User: What is the starting design, and how does it sit on its target?

Expert: It is an 83-residue minibinder against the antirestriction protein ArdA from Eubacteriales, possibly a single domain of it. The structures are predictions, and every verdict on binding is calculated from them, not measured.

Target: MLKLKAGCTVPFPEKLSEGYTYDEPWFQANVDADKIERVIAHFISLHNEPLFFILELPTNFKYETETAPGEVECLHKDIYYIDGCTQETALAILEKAAELLINDGMAEFGFGCHASKDEIMAGKYNVVDIYTHDKDLYDGFFETHGIERTEPLVTAWQTFSEEHYGECSRIDTDGKSVYDIPEMLKDRGIYFAERRER

Starting design: MRFRRNVTPADGGLVDIFVLFVSPDDRRELVFGAKEITQAELKAMTEDELKAFLGLRELRRRFPDMRSYIMFQDERGNRFRLR

Predicted complex (target, then binder):
């Protein structure tokens, strides 16, 4: 059974297990919460410099526009980057931010390679995506962590229904939230890039 | 994802629809429902038909203090908008 992140619950945890699929250009994986950091660290070590860090934070709900009482047309996310990372710098960023980001149920984050545009994202409900056109680079990648190819992959998203919901929660760690991460990383050159629809 | 943008799926592509609720303090998000229909079937619905299809009125009665929105995903989990 999948070890869920602290910040999420699902209606049918017994239907979820670690596994991955590839449907070009996307790997999609269910990853145990205690493996997410090492899977991302593996990605960082696999790729040539420079790398980038990406952080996606839900935009504060008070800024969203209602189309009817209690109904919003769309939600947004704020996107931050740190560009030009060495592998060493990317790993340091991960070490500093991973506990807060992995525990939180709503933030999404990852790393990418500037040249290839390969990118890993740790998303909601223990889903980890890798964007790549070079599938063969990742031969054995997930298996190194005990994560096997699974067809079809059942993620939490396929278990939600009209009667049974998933929940993501904001998790603070040591009095900090994921919204403190830009200040925590300001000396590494983190910057706000854009507000995008989520 | 830095290098991907949301795109509208093809008319024959399958769409998952979710109803999301967000608490007033932005600390909780609930996700209901995935219904598989084609993009063409979705585009043929009026707003009122879509809300009825999703049971939105009933869901909102259960969570009167939360705000809702409707999220669309393609077969790959990419979010998109109908517009």
């Amino acid at each position: 059974m999948l070890k869920l992140k602290a910040g999420c619950t699902v209606p049918f945890p017994e239907k979820l297990s670690e596994g991955y699929t590839y449907d070009e250009p996307w790997f999609q994986a269910n990853v145990d919460a205690d493996k997410i950091e090492r899977v991302i660290a593996h990605f960082i070590s696999l790729h040539n410099e420079p790398l980038f860090f990406i952080l996606e934070l839900p935009t504060n709900f008070k800024y969203e526009t209602e189309t009817a009482p209690g109904e919003v047309e769309c939600l947004h996310k704020d996107i931050y980057y740190i560009d030009g990372c060495t592998q060493e710098t990317a790993l340091a960023i991960l070490e500093k931010a991973a506990e807060l980001l992995i525990n939180d149920g709503m933030a999404e984050f990852g790393f990418g390679c500037h040249a290839s545009k390969d990118e890993i994202m740790a998303g909601k409900y223990n889903v980890v995506d890798i964007y790549t056109h070079d599938k063969d680079l990742y031969d054995g990648f997930f298996e190194t962590h005990g994560i096997e190819r699974t067809e079809p992959l059942v993620t939490a998203w396929q278990t939600f229904s009209e009667e049974h919901y998933g929940e993501c929660s904001r998790i603070d760690t040591d009095g900090k939230s994921v919204y403190d991460i830009p200040e925590m990383l300001k000396d590494r050159g983190i910057y706000f890039a854009e507000r995008r629809e989520r | 994802m830095r290098f991907r943008r949301n795109v509208t799926p093809a008319d024959g592509g399958l769409v998952d629809i979710f109803v999301l609720f967000v608490s007033p303090d932005d600390r909780r998000e609930l996700v209901f429902g995935a219904k598989e229909i084609t993009q063409a079937e979705l585009k043929a619905m009026t707003e009122d038909e879509l809300k009825a299809f999703l049971g939105l009125r009933e869901l909102r009665r259960r969570f009167p203090d939360m705000r809702s929105y409707i999220m669309f995903q393609d077969e790959r989990g990419n979010r998109f908008r109908l517009r």

The binder's second strand pairs through backbone hydrogen bonds with the target around G166 and C168, beside target W157 and F160. Its N-terminus lies against target W26, F52 and E119, and its third strand meets the target loop around V72.

User: The first step is F18→N, D26→T and E29→S. In the binder, F18 rests on target W157 and F160, D26 on N60 and F61, and E29 forms salt bridges with K124 and R198. What happens?

Expert: The set is predicted to be harmless, and the working design, the best so far, stays unchanged. Binder N18 loses the aromatic contacts and S29 the salt bridges, but S29 still bonds to the backbone of target C168, which may matter more.

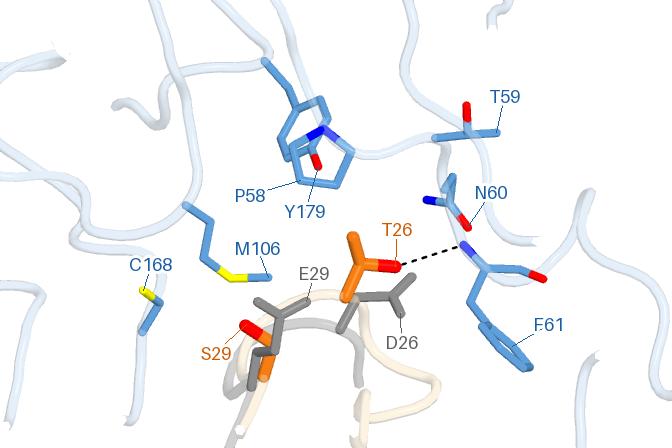
D26→T and E29→S near target N60, F61 and C168, with old side chains gray, new ones orange and target residues blue. Throughout, dashed lines are the polar contacts of just the one model drawn; only those that persist from model to model count as bonds in the text.

User: What about R2→E, L59→K and R79→A? R2 contacts target F52, Y81 and D83, L59 grazes E162, and R79 touches R198.

Expert: Predicted binding hardly moves, so none is kept. Binder E2 only hydrogen-bonds to target Y81 and A79 loses contact, while K59 gains a possibly compensating salt bridge to target E162.

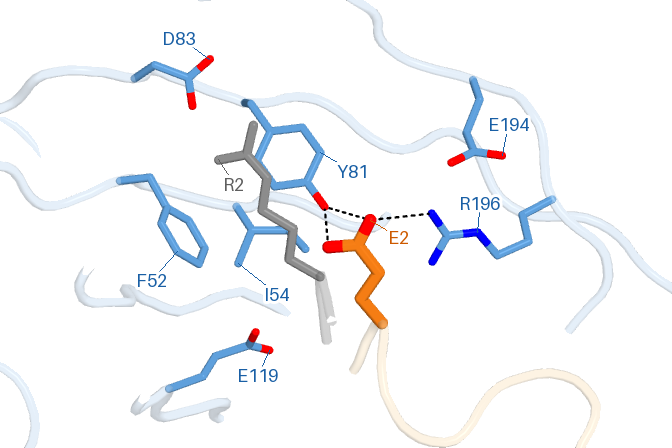
R2→E beside target F52, Y81 and D83.

User: And V31→A alone? The valine touches target Y125, W157 and F160, and pairs with the backbone of G166.

Expert: It outperforms in silico and enters the working design. Alanine keeps the pairing and the contact with target F160, while binder L20 and Q73 now reach target W157. A smaller side chain probably lets the binder settle against these rings.

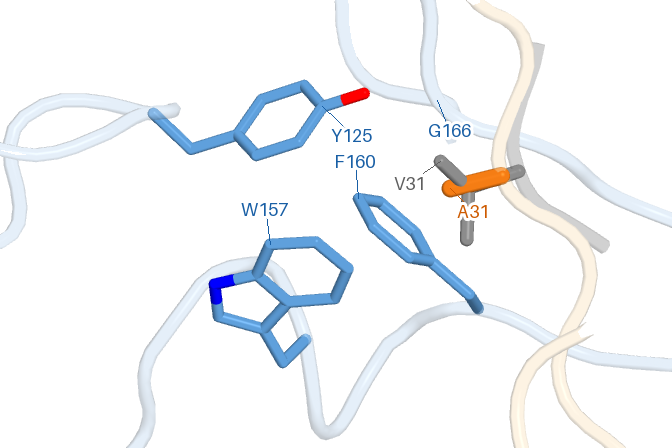
V31→A among target Y125, W157 and F160.

User: Next come E29→Q, L59→M and Q73→E. E29 bridges to target K124 and R198, L59 skims E162, and Q73 leans on W157.

Expert: The combination is computed to be unfavorable and is dropped. Binder Q29 trades its salt bridges for a hydrogen bond to target R198, while M59 and E73 make no lasting contact. Since serine was tolerated at 29, lost contact with target W157 may contribute, though nothing isolates it.

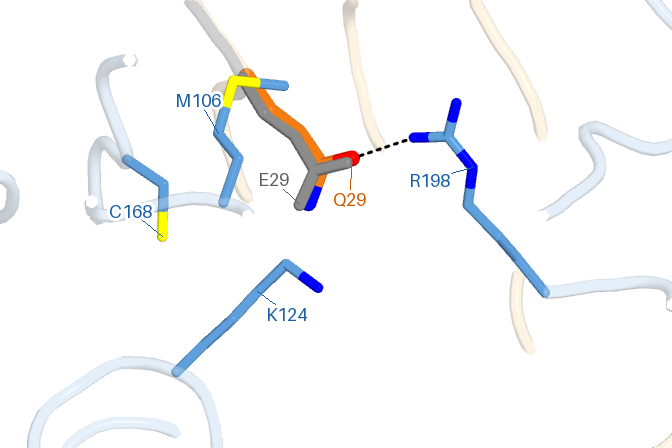
E29→Q near target K124, C168 and R198.

User: How do R2→Q, A31→F and G33→N fare? R2 lies on target F52 and Y81, A31 touches F160, and G33 bonds to the backbone of S161 and E162.

Expert: They are predicted to weaken binding sharply and are discarded. Binder F31 contacts target K124, Y125, W157 and F160, and N33 also meets F160, but Q2 and M1 lose contacts. Crowding along the paired strand is plausible, although the three substitutions cannot be separated.

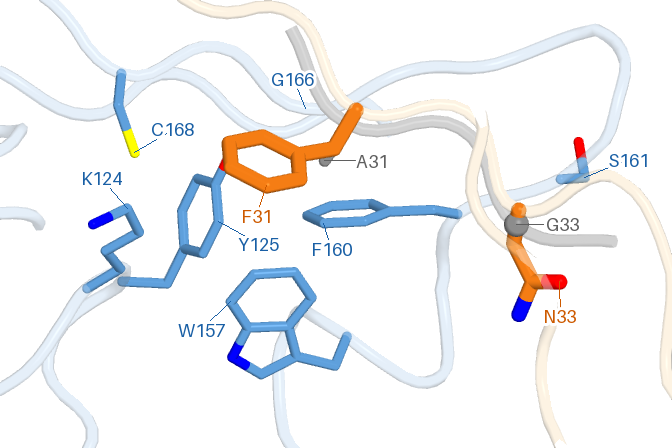
A31→F and G33→N near target Y125, W157 and F160.

User: What does F32→R do? The phenylalanine lies against target Y165.

Expert: It underperforms badly in silico, so F32 stays. Arginine still touches target Y165 and reaches E162, but the binder shifts and its M1 loses several contacts. The aromatic ring probably helps hold the strand in place, which a flexible, charged chain does poorly.

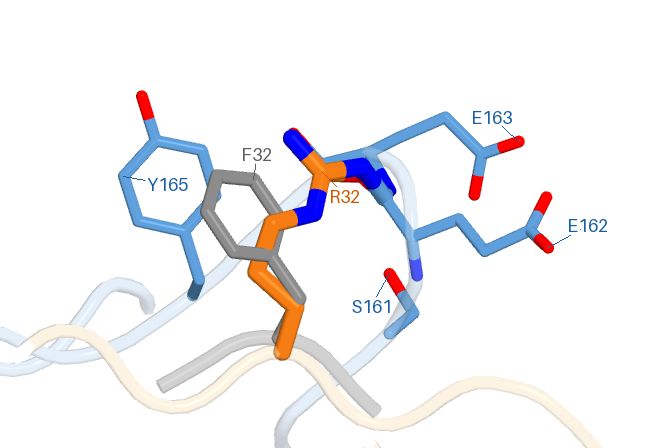
F32→R beside target E162 and Y165.

User: Now K35→P, Q73→K and N78→R. K35 only brushes target E162, Q73 touches W157, and N78 touches W26.

Expert: This step is computed to be favorable, and all three are carried forward. Binder P35 makes no stable contact, K73 stays on target W157, and R78 keeps W26 while adding a salt bridge to D129. Binder R4 and R5 also gain contacts. Extra positive charge may suit this acidic target, but the credit belongs to the group.

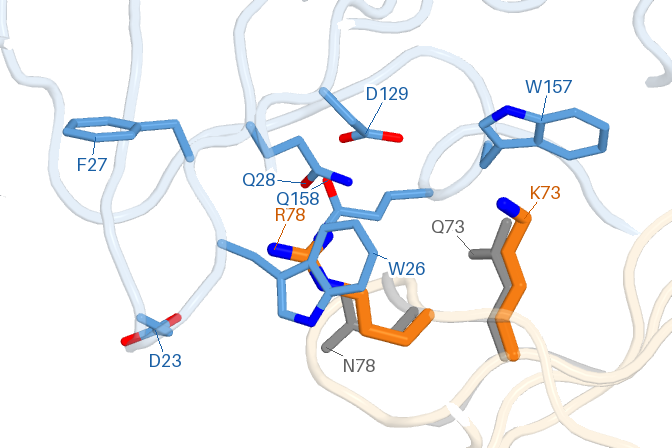
N78→R and Q73→K with target W26, D129 and W157.

User: What of R2→H, F18→Y and R60→K? R2 contacts target F52, Y81 and D83, F18 meets W157 and F160, and R60 rests on G70 and E71.

Expert: They are predicted to be neutral and are not adopted. Binder H2 stays on target F52 and Y81 without the salt bridge, Y18 adds a hydrogen bond to the backbone of target W157, and K60 nearly lets go. Gains and losses may cancel.

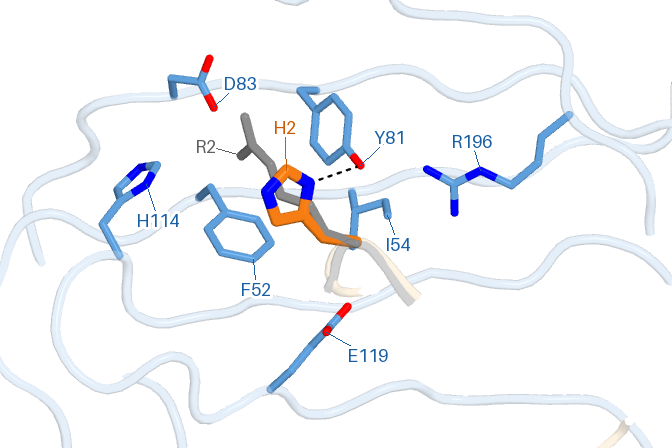
R2→H near target F52, Y81 and D83.

User: And D26→E, where the aspartate touches target F61?

Expert: Computed binding is about level, so D26 remains. The longer glutamate reaches target N60 and bonds to the backbone of F61, perhaps offset by binder R4 losing its salt bridge to target E194.

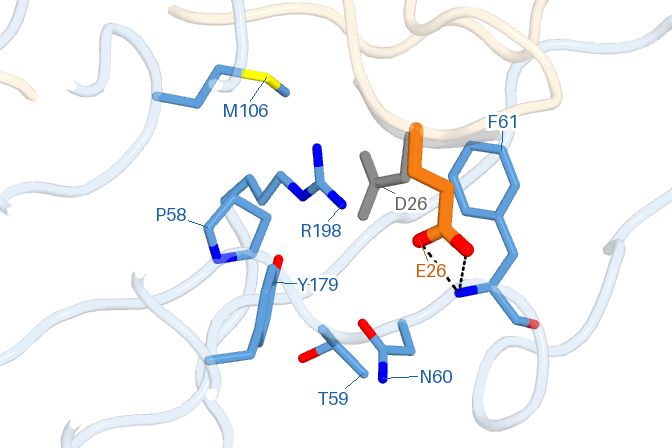
D26→E beside target N60 and F61.

User: Consider M1→K, A31→R and R81→Q. M1 nestles among target W26, E119, M121 and Y131, A31 touches F160, and R81 bonds to the backbone of E197 and R198.

Expert: These are predicted to be very harmful and are rejected. The binder shifts, its K1 and Q81 lose contact, and its R31 puts positive charge near target K124. This is another large residue at 31 in a much weaker prediction, though again alongside other substitutions.

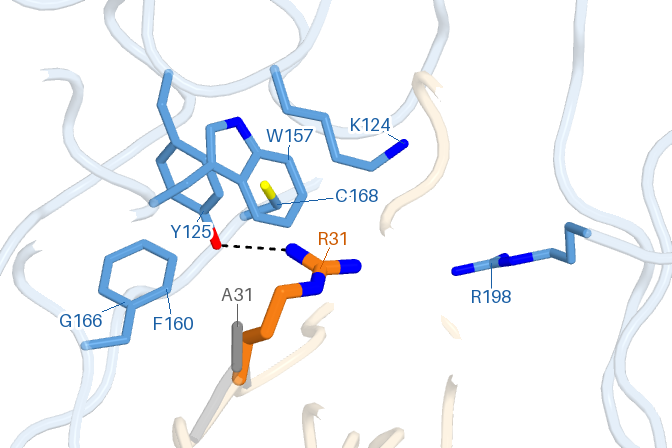
A31→R near target K124, Y125, W157 and F160.

User: How about M1→N, S23→Q and I70→Y? M1 sits in that same pocket, S23 grazes target F61, and I70 touches V72.

Expert: No real change in binding is predicted, and the working design stands. Binder Q23 and Y70 keep similar contacts. N1 loses methionine's packing but retains backbone hydrogen bonds to target E56 and R196 and adds a hydrogen bond to E119, which may be enough.

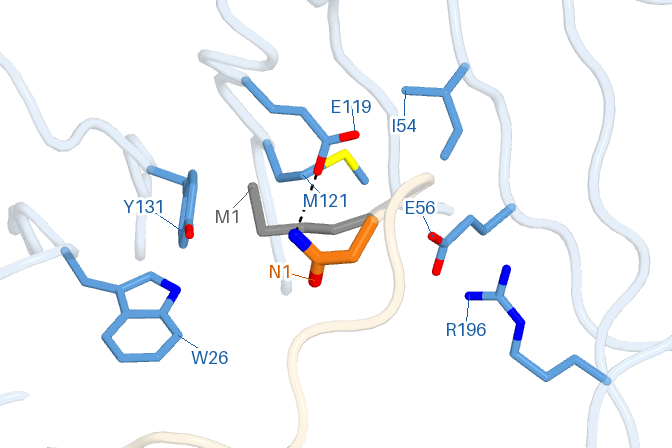
M1→N among target W26, E56, E119 and R196.

User: What about R67→M? The arginine lies on target F61 and forms salt bridges with E66 and E73.

Expert: It is computed to be harmless but is not kept. Methionine contacts target F61, E66 and G70, suggesting that a long nonpolar chain can substitute for the charge.

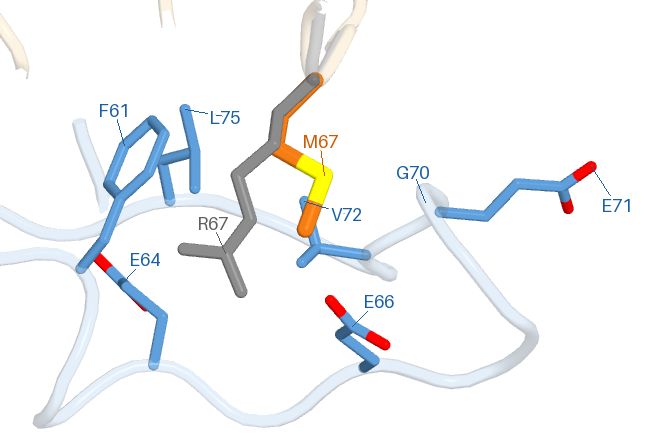
R67→M near target F61, E66 and G70.

User: Next are S23→H, E29→G and Y69→F. S23 skims target F61, E29 bridges to K124 and R198, and Y69 touches L75 and R198.

Expert: The variant performs on a par in silico and is set aside. Binder H23 loses contact, and F69 keeps both partners. G29 still pairs with target C168, so the backbone again appears to do the essential work.

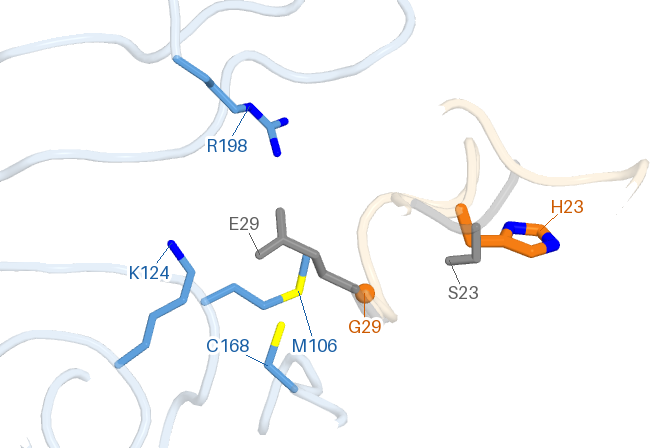
E29→G and S23→H, with target K124, C168 and R198.

User: And E29→L, K51→R and L56→I? E29 has those salt bridges, K51 has one to target E71, and L56 touches V72.

Expert: These are predicted to be neutral, leaving the working design as it is. Binder L29 pairs with and rests against target C168, R51 preserves its salt bridge, and I56 loosens. Position 29 apparently accepts a nonpolar residue too.

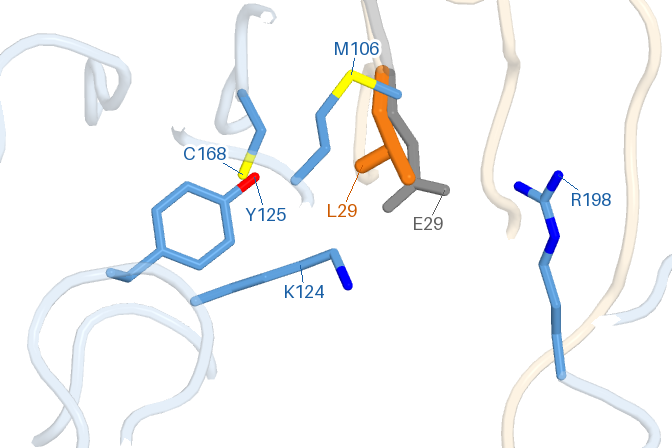
E29→L near target K124, C168 and R198.

User: What follows from E29→R, L30→V and R60→F? E29 bridges to target K124 and R198, L30 touches Y165 and E167, and R60 bonds to the backbone of G70.

Expert: Together they are predicted to weaken binding and are dropped. Binder V30 keeps its contacts, F60 loses the hydrogen bond, and R29 brings positive charge close to target R198. Repulsion is a reasonable suspect, though untested alone.

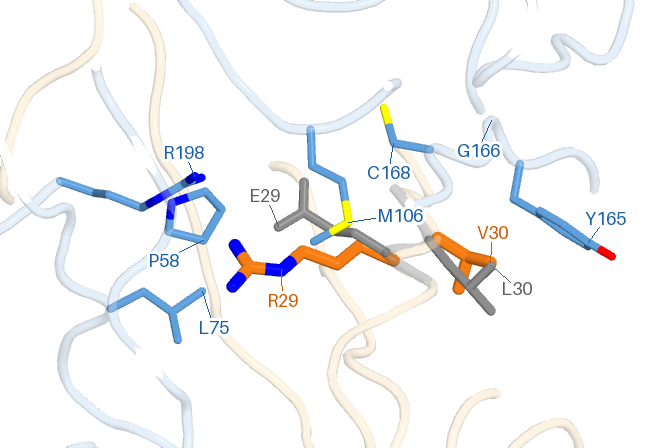
E29→R and L30→V near target Y165, C168 and R198.

User: What about R5→N? The arginine touches target W26 and Y131, bonds to K117's backbone and bridges to E119.

Expert: It is predicted to be harmless, and R5 stays. Asparagine merely brushes target R196, and the contacts do not explain why losing so much costs so little.

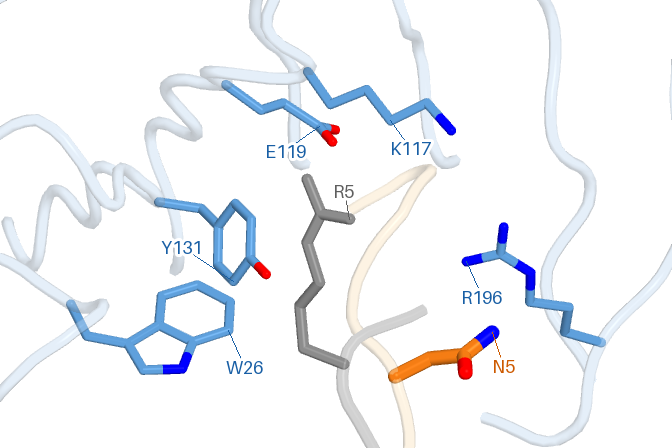
R5→N near target W26, E119 and R196.

User: And G12→D, L30→P and R78→Q? G12 has no lasting contact, L30 touches target Y165 and E167, and R78 meets W26 and D129.

Expert: They roughly tie in silico and are not adopted. Binder D12 stays clear of the target, P30 keeps both contacts, and Q78 retains target W26 without the salt bridge to D129. That bridge therefore seems dispensable.

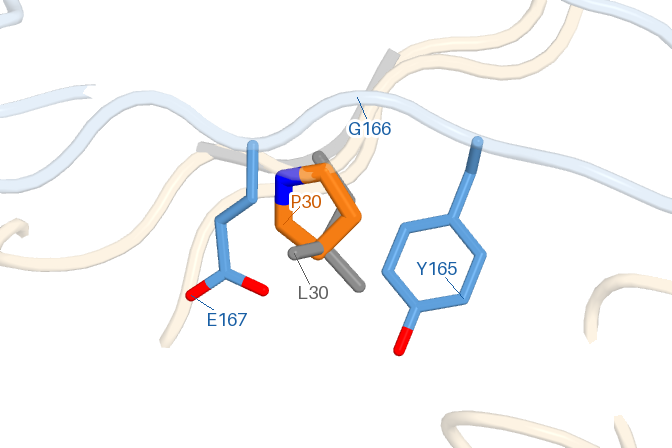
L30→P beside target Y165 and E167.

User: Which design comes out best?

Expert: The one carrying V31→A, K35→P, Q73→K and N78→R. It far outperforms the start in silico, with a confidently predicted interface.

Final design: MRFRRNVTPADGGLVDIFVLFVSPDDRRELAFGAPEITQAELKAMTEDELKAFLGLRELRRRFPDMRSYIMFKDERGRRFRLR

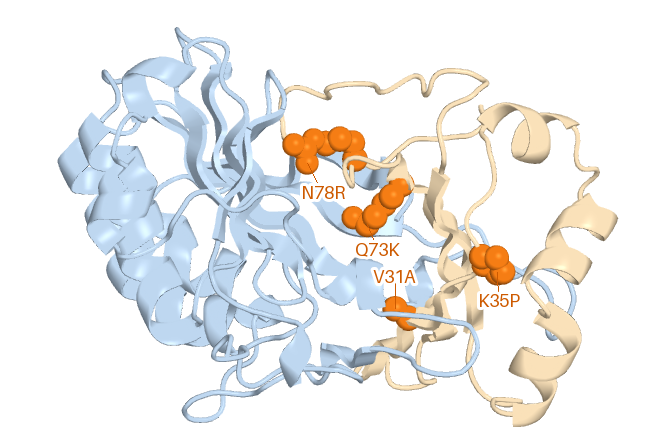
The final complex, with the target pale blue, the binder pale orange and side chains that differ from the start as orange spheres.

User: What does this target want from a binder?

Expert: The predictions favor a strand whose positions 29, 31 and 33 bond to the backbone of target C168, G166, S161 and E162. The clearest preferences are small alanine at binder position 31, facing target F160, and phenylalanine over arginine at 32, against target Y165. As a group, proline at 35, lysine at 73 on target W157 and arginine at 78 on target W26 are also favored.

The binder's N-terminus appears to need backbone bonding to target E56 more than any particular side chain, and salt bridges from binder positions 2, 5, 29, 67 and 78 look replaceable. Arginine at 32 is best avoided. On the weaker evidence of combined substitutions, so are bulky residues at 31 and positive charge facing target K124 and R198.